# Fitting a nanobody to a helix and a strand edge

A protein surface made of a helix and a neighbouring β-strand poses a mixed chemical problem. Backbone groups need well-aligned hydrogen-bond partners, nonpolar side chains need cover from water, and charges need either solvent or an opposite charge. Here that surface belongs to a group-specific protein from the Bacillus cereus group, and the binder is a 122-residue nanobody.

Target sequence: MIKSQKIEFEGYSNSMQRNYYSIRFYNEFDKTKFAMNFNLRLIDPCIQAEPDLNDPLVINVNFVNYSEKYVLSLIQQFAI

Starting nanobody: EVQLQASGGGLVQAGGSLRLSCAASGSTDDIIAWAWYRQSPGKERELVAKSLVPGTYYADSVKGRFTISNDAAKNTVDLQMNSLKPEDTAVYYCNAVVFERVGRIIEYIEVWGQGTQVTVSS

Every structure and outcome here is computed, by comparing predicted interfaces, and none is measured. Numbering runs sequentially along each chain and follows no antibody scheme. Each trial alters the template, meaning the best design so far, and all substitutions are in the nanobody.

## 1. D29->N

Would D29->N be worth keeping? Not especially, as predicted binding barely changes. This CDR1 residue hydrogen-bonds to target K69 through a backbone contact both before and after, which suggests that its negative charge contributes little. Binder V53 adds a contact with target S73, but the template stays.

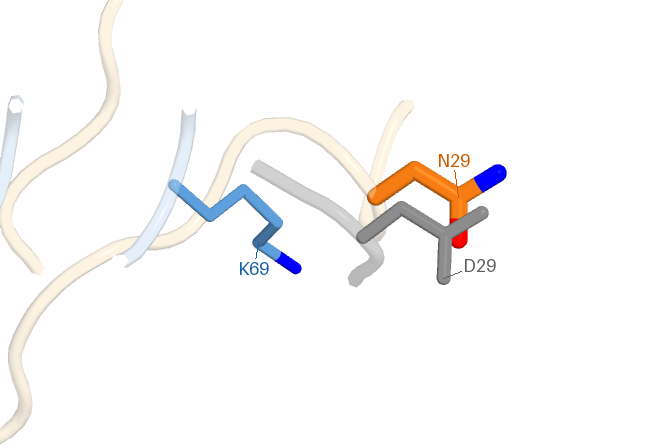
D29->N beside target K69, with the old side chain in gray, the new one in orange and target residues in blue. Each close-up shows one of several predicted models, with close polar atoms joined by dashes; the text goes by what most predictions agree on, which may be fewer bonds.

## 2. I105->T

Does I105->T cost us anything in binding? No, it gains predicted binding and becomes the template. In CDR3, isoleucine lies against K6 and E8 of the target strand. Threonine keeps only K6, while binder R104 now rests against E8. A smaller, polar side chain may suit these charged neighbours better than a hydrocarbon does.

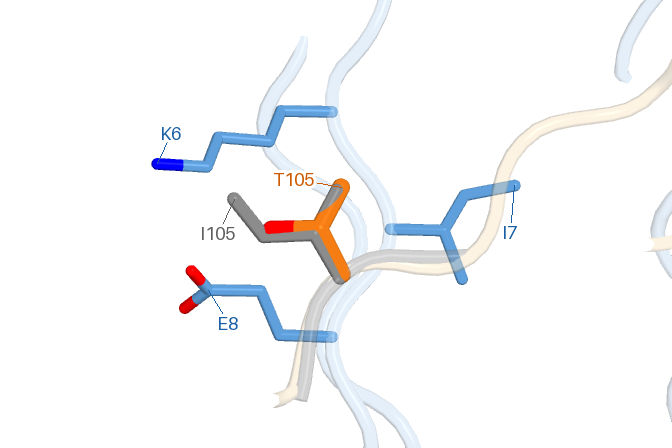
I105->T with target K6, I7 and E8.

## 3. I109->E

Is I109->E favourable or unfavourable? Neither, since it looks neutral in the prediction. This CDR3 isoleucine has no lasting contact with the target, and glutamate merely grazes target M1. The new charge probably stays in water, and it is not kept.

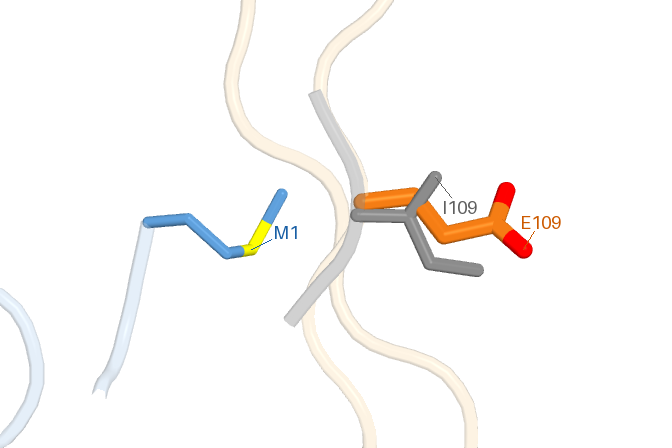
I109->E near target M1.

## 4. Y108->I

Is Y108->I a gain-of-affinity substitution? No, predicted affinity is about the same, so tyrosine stays. In CDR3 it touches target K3, I7, L72 and Q76 and hydrogen-bonds to the L72 backbone. Isoleucine touches just I7 and I80, and binder R104 stops packing against target E8. A sizeable nonpolar group can apparently do without that hydrogen bond.

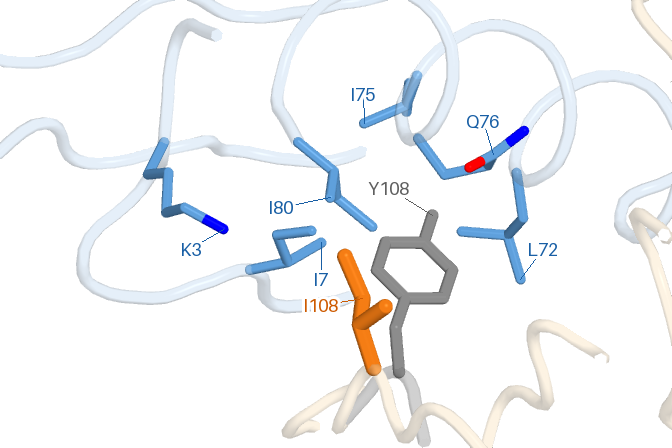
Y108->I among target K3, I7, L72, I75, Q76 and I80.

## 5. R101->F + I106->M

Does R101->F + I106->M outperform the template? No, it is predicted to underperform badly, and the model cannot place it reliably on the target. In the template's CDR3, R101 forms a salt bridge with target E68, while I106 pairs backbones with target I7 and nestles against I7, Y21 and L72. Phenylalanine removes the charge, and methionine replaces a branched shape with a flexible one. Either could be responsible, and both are dropped.

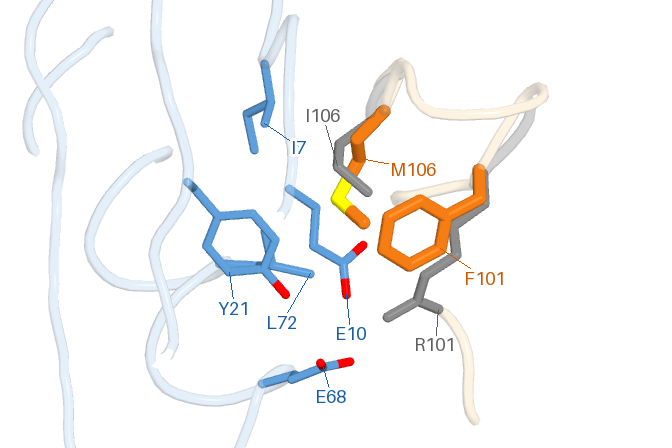
R101->F + I106->M with target I7, E10, Y21, E68 and L72.

## 6. T105->E

Is it true that T105->E binds less tightly than the template? No, predicted binding is roughly equal, and threonine remains. Both side chains lie against target K6, and glutamate makes no salt bridge with it. With both polar residues faring alike, the position seems to have little need for a particular charge.

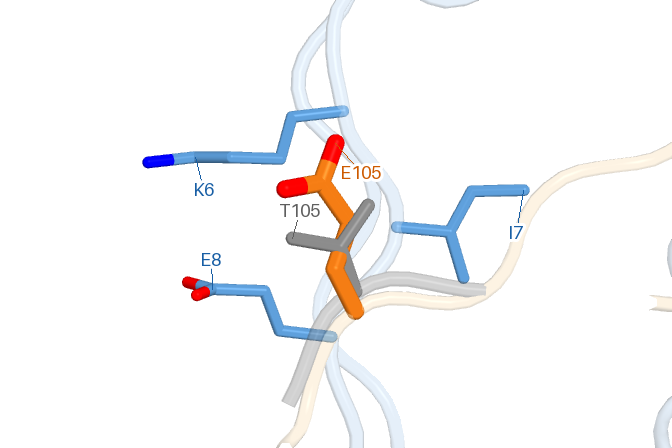
T105->E with target K6, I7 and E8.

## 7. V53->P

If V53->P were adopted, would it help? No, predicted binding declines, so valine stays. In CDR2, valine rests on target Y70 and makes a backbone hydrogen bond with target Q77. Proline keeps the Y70 contact but loses the bond. Its ring restricts the backbone and may shift how the loop meets the helix.

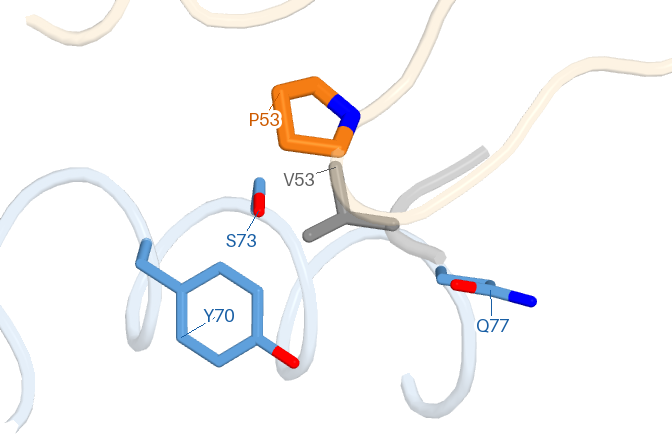
V53->P beside target Y70, S73 and Q77.

## 8. I32->Q

Does I32->Q carry a cost? Yes, a large loss of predicted binding, with no dependable bound structure. This CDR1 isoleucine presses against K69, S73 and Q76 of the target helix and has a backbone hydrogen bond with S73. Glutamine is longer and polar, and its amide may find neither room nor partners there. The template is unchanged.

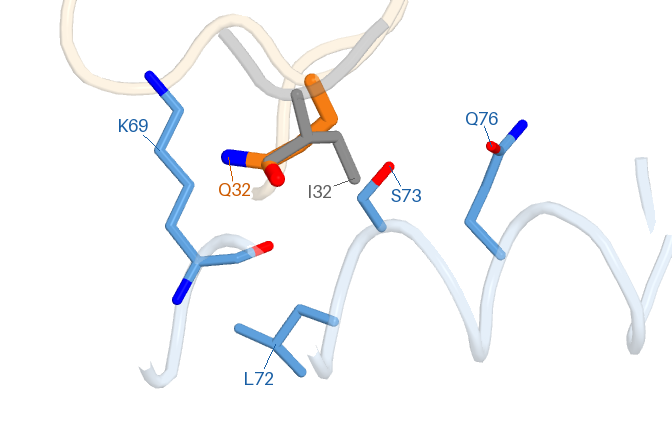
I32->Q facing target K69, L72, S73 and Q76.

## 9. P54->W

Is P54->W favourable for binding? It looks neutral in the model and is not adopted. The CDR2 proline only brushes target Y70 and L74, whereas tryptophan reaches target R41 and adds a backbone hydrogen bond with Q77. There is evidently room here, though the contacts do not explain why the additions bring no gain.

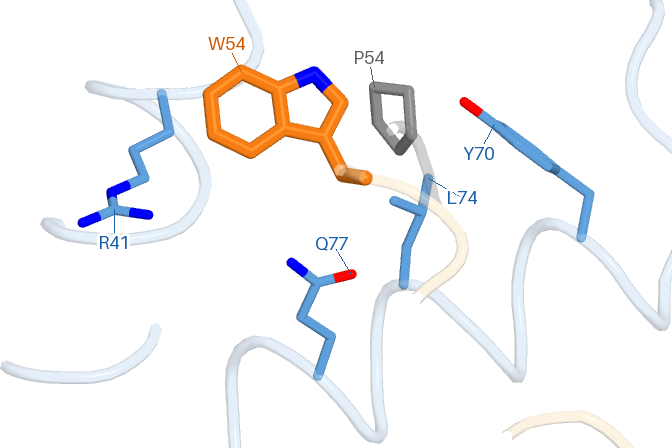
P54->W with target R41, Y70, L74 and Q77.

## 10. I32->F

Does I32->F raise affinity? No, it sharply reduces predicted affinity and leaves the binding arrangement uncertain, so it is discarded. Phenylalanine is nonpolar like the isoleucine that sits against target K69, S73 and Q76, so polarity alone cannot account for this position's sensitivity. Together with glutamine, it points to limited space.

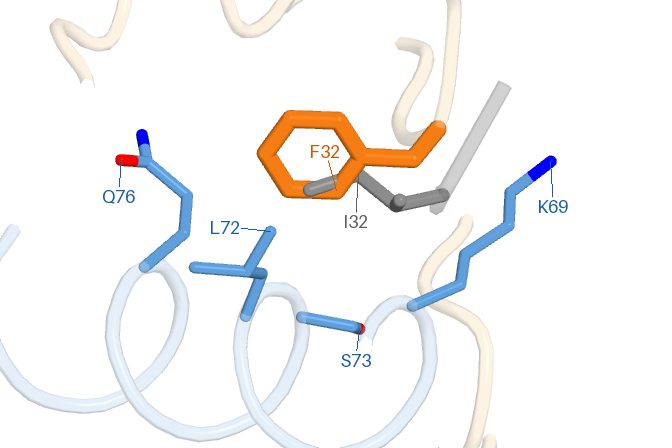
I32->F facing target K69, L72, S73 and Q76.

## 11. V53->A

Can we say that V53->A outperforms the template? No, it underperforms in the prediction, and valine is retained. Alanine still touches target Y70, but its backbone hydrogen bond is with S73 instead of Q77. Since alanine and proline both lose ground, valine's branched shape may be what seats this loop on the helix.

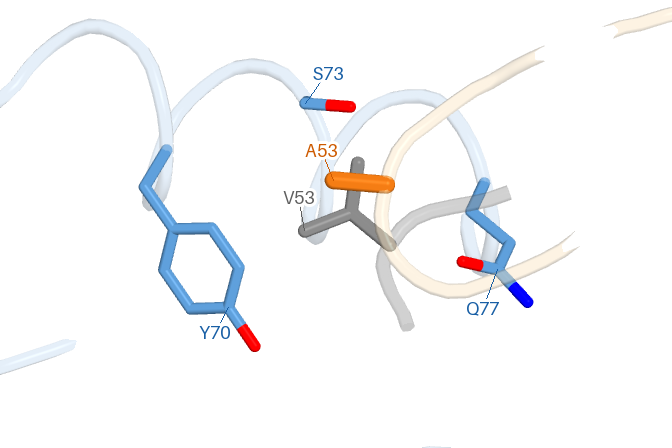
V53->A beside target Y70, S73 and Q77.

## 12. F99->M + R104->Q

Does F99->M + R104->Q bind less tightly than the template? Yes, far less tightly by prediction, and no trustworthy complex emerges. In the template's CDR3, F99 covers target L72, while R104 forms salt bridges with target E8 and E10 and pairs backbones with F9. Glutamine cannot supply that charge, and methionine lacks the flat ring. The trial cannot separate these losses, and neither substitution is kept.

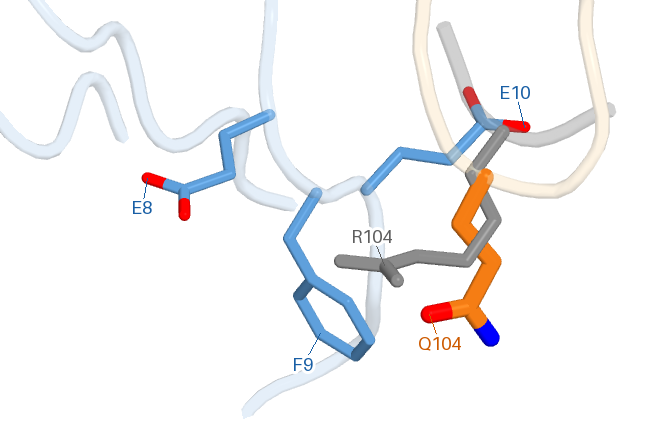
R104->Q with target E8, F9 and E10.

## 13. F99->Y + E100->V

Is F99->Y + E100->V worth adopting? Not especially, because predicted binding hardly moves. Tyrosine covers target L72 as phenylalanine does, and neither residue at CDR3 position 100 holds a contact with the target. Binder Y108 gains a hydrogen bond to the target Q76 backbone, to no clear benefit. The extra hydroxyl at 99 seems tolerated, but the template stands.

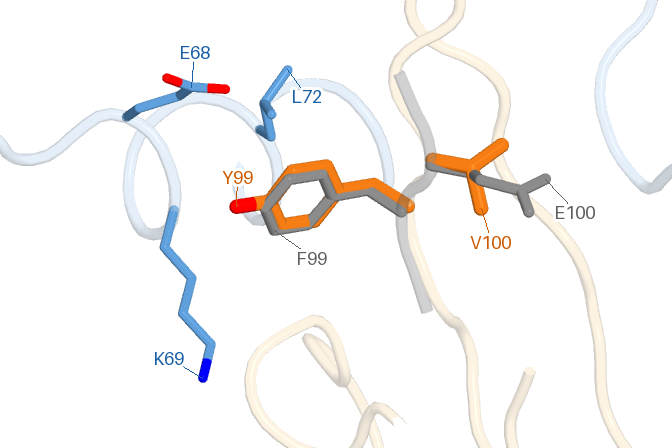
F99->Y + E100->V near target E68, K69 and L72.

## 14. Y108->A

Do we lose anything with Y108->A? Yes, predicted binding falls steeply, and the model no longer settles on a bound position. Tyrosine spans target I7 on the strand and L72 and Q76 on the helix. Isoleucine can stand in for it, but a lone methyl group probably leaves too much of that surface uncovered. Tyrosine stays.

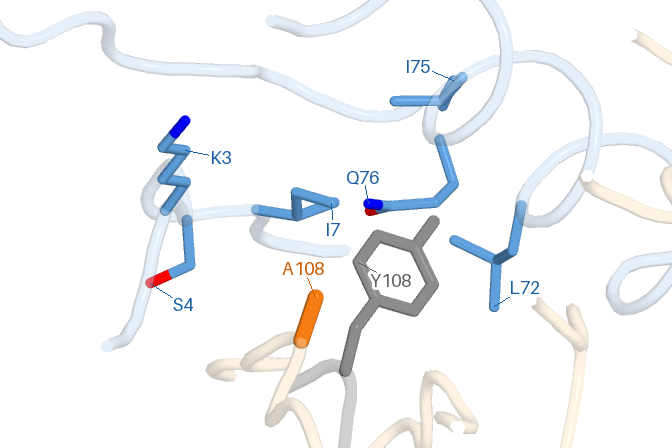
Y108->A with target K3, S4, I7, L72, I75 and Q76.

## 15. I32->Y + V53->N

Is I32->Y + V53->N favourable or unfavourable? It is strongly unfavourable in the prediction, gives no reliable placement and is set aside. Tyrosine brings a large ring to the spot against target K69, S73 and Q76, and asparagine brings a polar group to target Y70. Both positions have already proved sensitive, so either or both may be at fault.

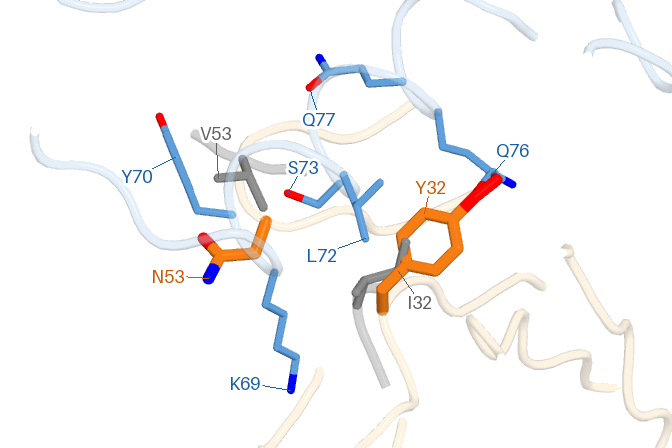
I32->Y + V53->N along target K69, Y70, L72, S73, Q76 and Q77.

## 16. I32->V

Is I32->V a gain-of-affinity substitution? Yes, predicted affinity improves, and valine enters the template. It still packs against target S73 and Q76, while giving up the K69 contact and the backbone hydrogen bond with S73. Lost contacts do not explain a gain, but the series suggests a cramped site: longer or bulkier residues fare poorly, and the same branched chemistry with one carbon fewer fares better.

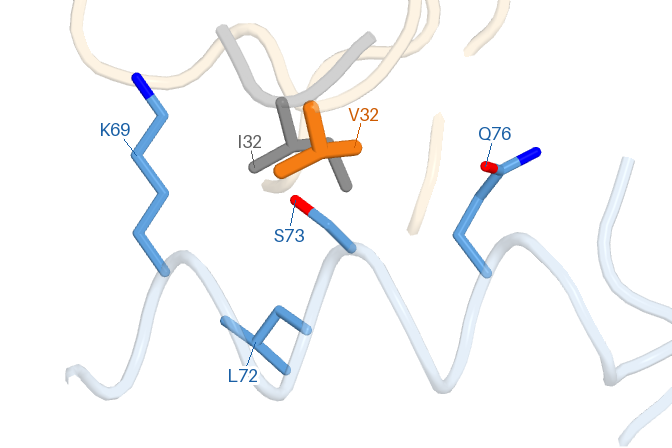
I32->V facing target K69, L72, S73 and Q76.

## 17. Y108->H

Does Y108->H do better than the template? No, it is predicted to do far worse, with no convincing bound structure. In this template, which stays, tyrosine touches target I7, L72, I75 and Q76 and hydrogen-bonds to the L72 backbone. Histidine is aromatic but smaller and more polar. Read alongside isoleucine and alanine, it suggests that nonpolar bulk matters more than a ring.

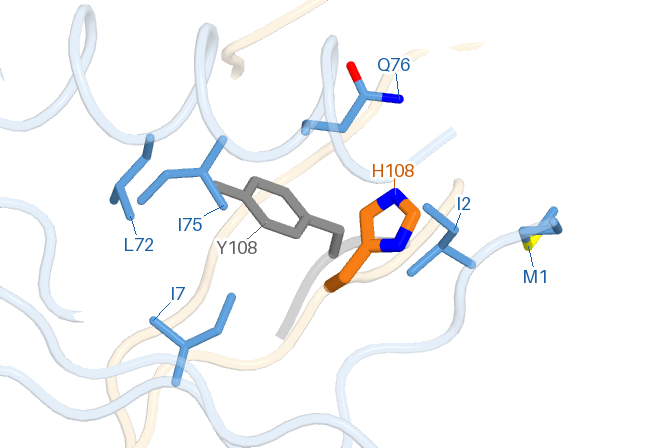
Y108->H with target M1, I2, I7, L72, I75 and Q76.

## 18. I109->L

Is it true that I109->L weakens binding? No, predicted binding is about equal, and isoleucine remains. It has no persistent target contact, and leucine only skims target I2, which binder V97 and E110 now also touch. As with glutamate here, light contact with the target's N-terminus seems to count for little.

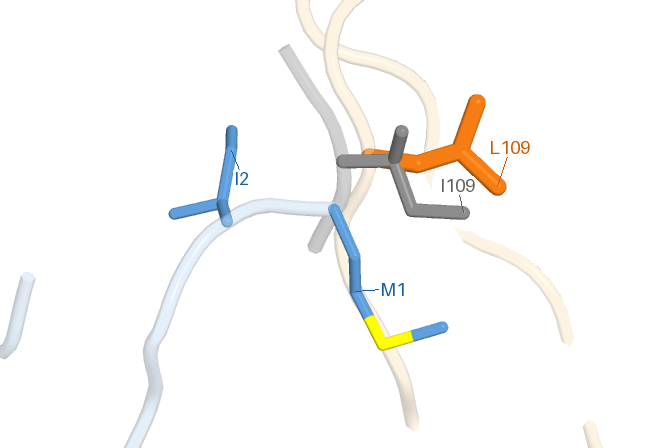
I109->L near target M1 and I2.

## 19. P54->L + E110->D

Would P54->L + E110->D be worth keeping? Yes, predicted binding improves greatly, and this becomes the template. Where proline has no stable contact, leucine packs against target R41, L42, L74 and F78 and makes backbone hydrogen bonds with R41 and Q77. Binder V53 also gains contact with target S73. In CDR3, neither E110 nor D110 engages the target consistently.

Leucine may fit this largely nonpolar patch in a way that tryptophan's broad ring does not. That makes it the likelier source of the gain, although neither substitution is tested alone.

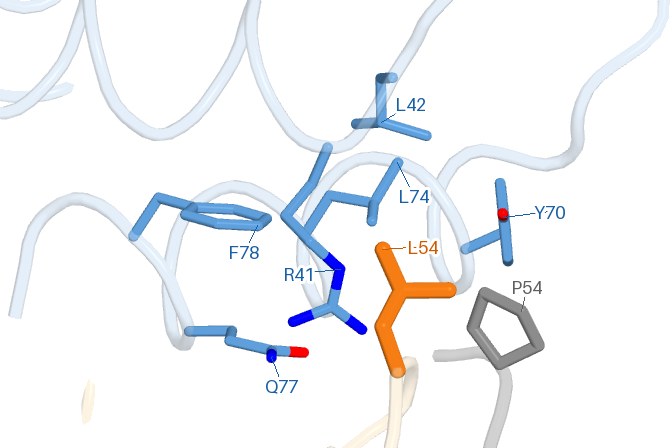
P54->L among target R41, L42, Y70, L74, Q77 and F78.

## What this target wants from a binder

The best design carries I32->V + P54->L + I105->T + E110->D. It is predicted to bind far better than the starting nanobody, and its interface is modelled with confidence.

Final nanobody: EVQLQASGGGLVQAGGSLRLSCAASGSTDDIVAWAWYRQSPGKERELVAKSLVLGTYYADSVKGRFTISNDAAKNTVDLQMNSLKPEDTAVYYCNAVVFERVGRTIEYIDVWGQGTQVTVSS

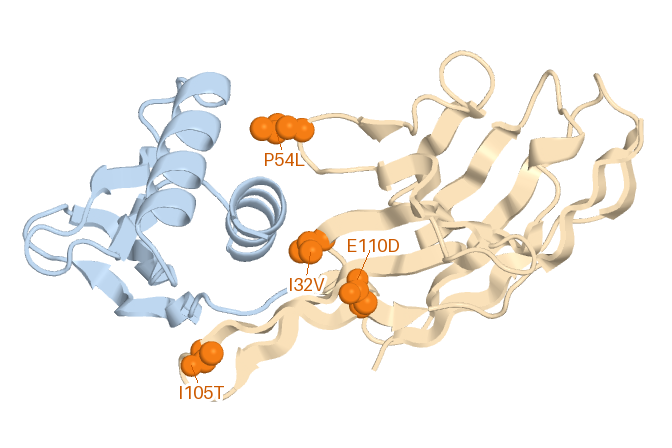
The whole final complex, with the target in pale blue, the binder in pale orange and the side chains that differ from the start as orange spheres.

Along the target helix, the predictions favor nonpolar side chains of the appropriate size: compact valine at binder position 32 against S73 and Q76, and valine at 53 against Y70. They also favor leucine at 54, reaching target L42, L74 and F78, though its gain is seen only together with D110.

In CDR3, the favored designs have a large hydrophobic residue at 108, tyrosine or isoleucine, against target I7, and a small polar threonine at 105, where glutamate does about as well. They keep an aromatic ring at 99 over target L72, I106 and R104 paired with the target strand, and R101 and R104 facing target E68, E8 and E10. Support for these last residues comes from contacts and double substitutions, so their individual worth is uncertain.

The predictions argue against longer or bulkier residues at 32, proline or alanine at 53, alanine or histidine at 108, and the paired changes that remove either arginine. The substitutions tried at 29, 100 and 109 make little predicted difference.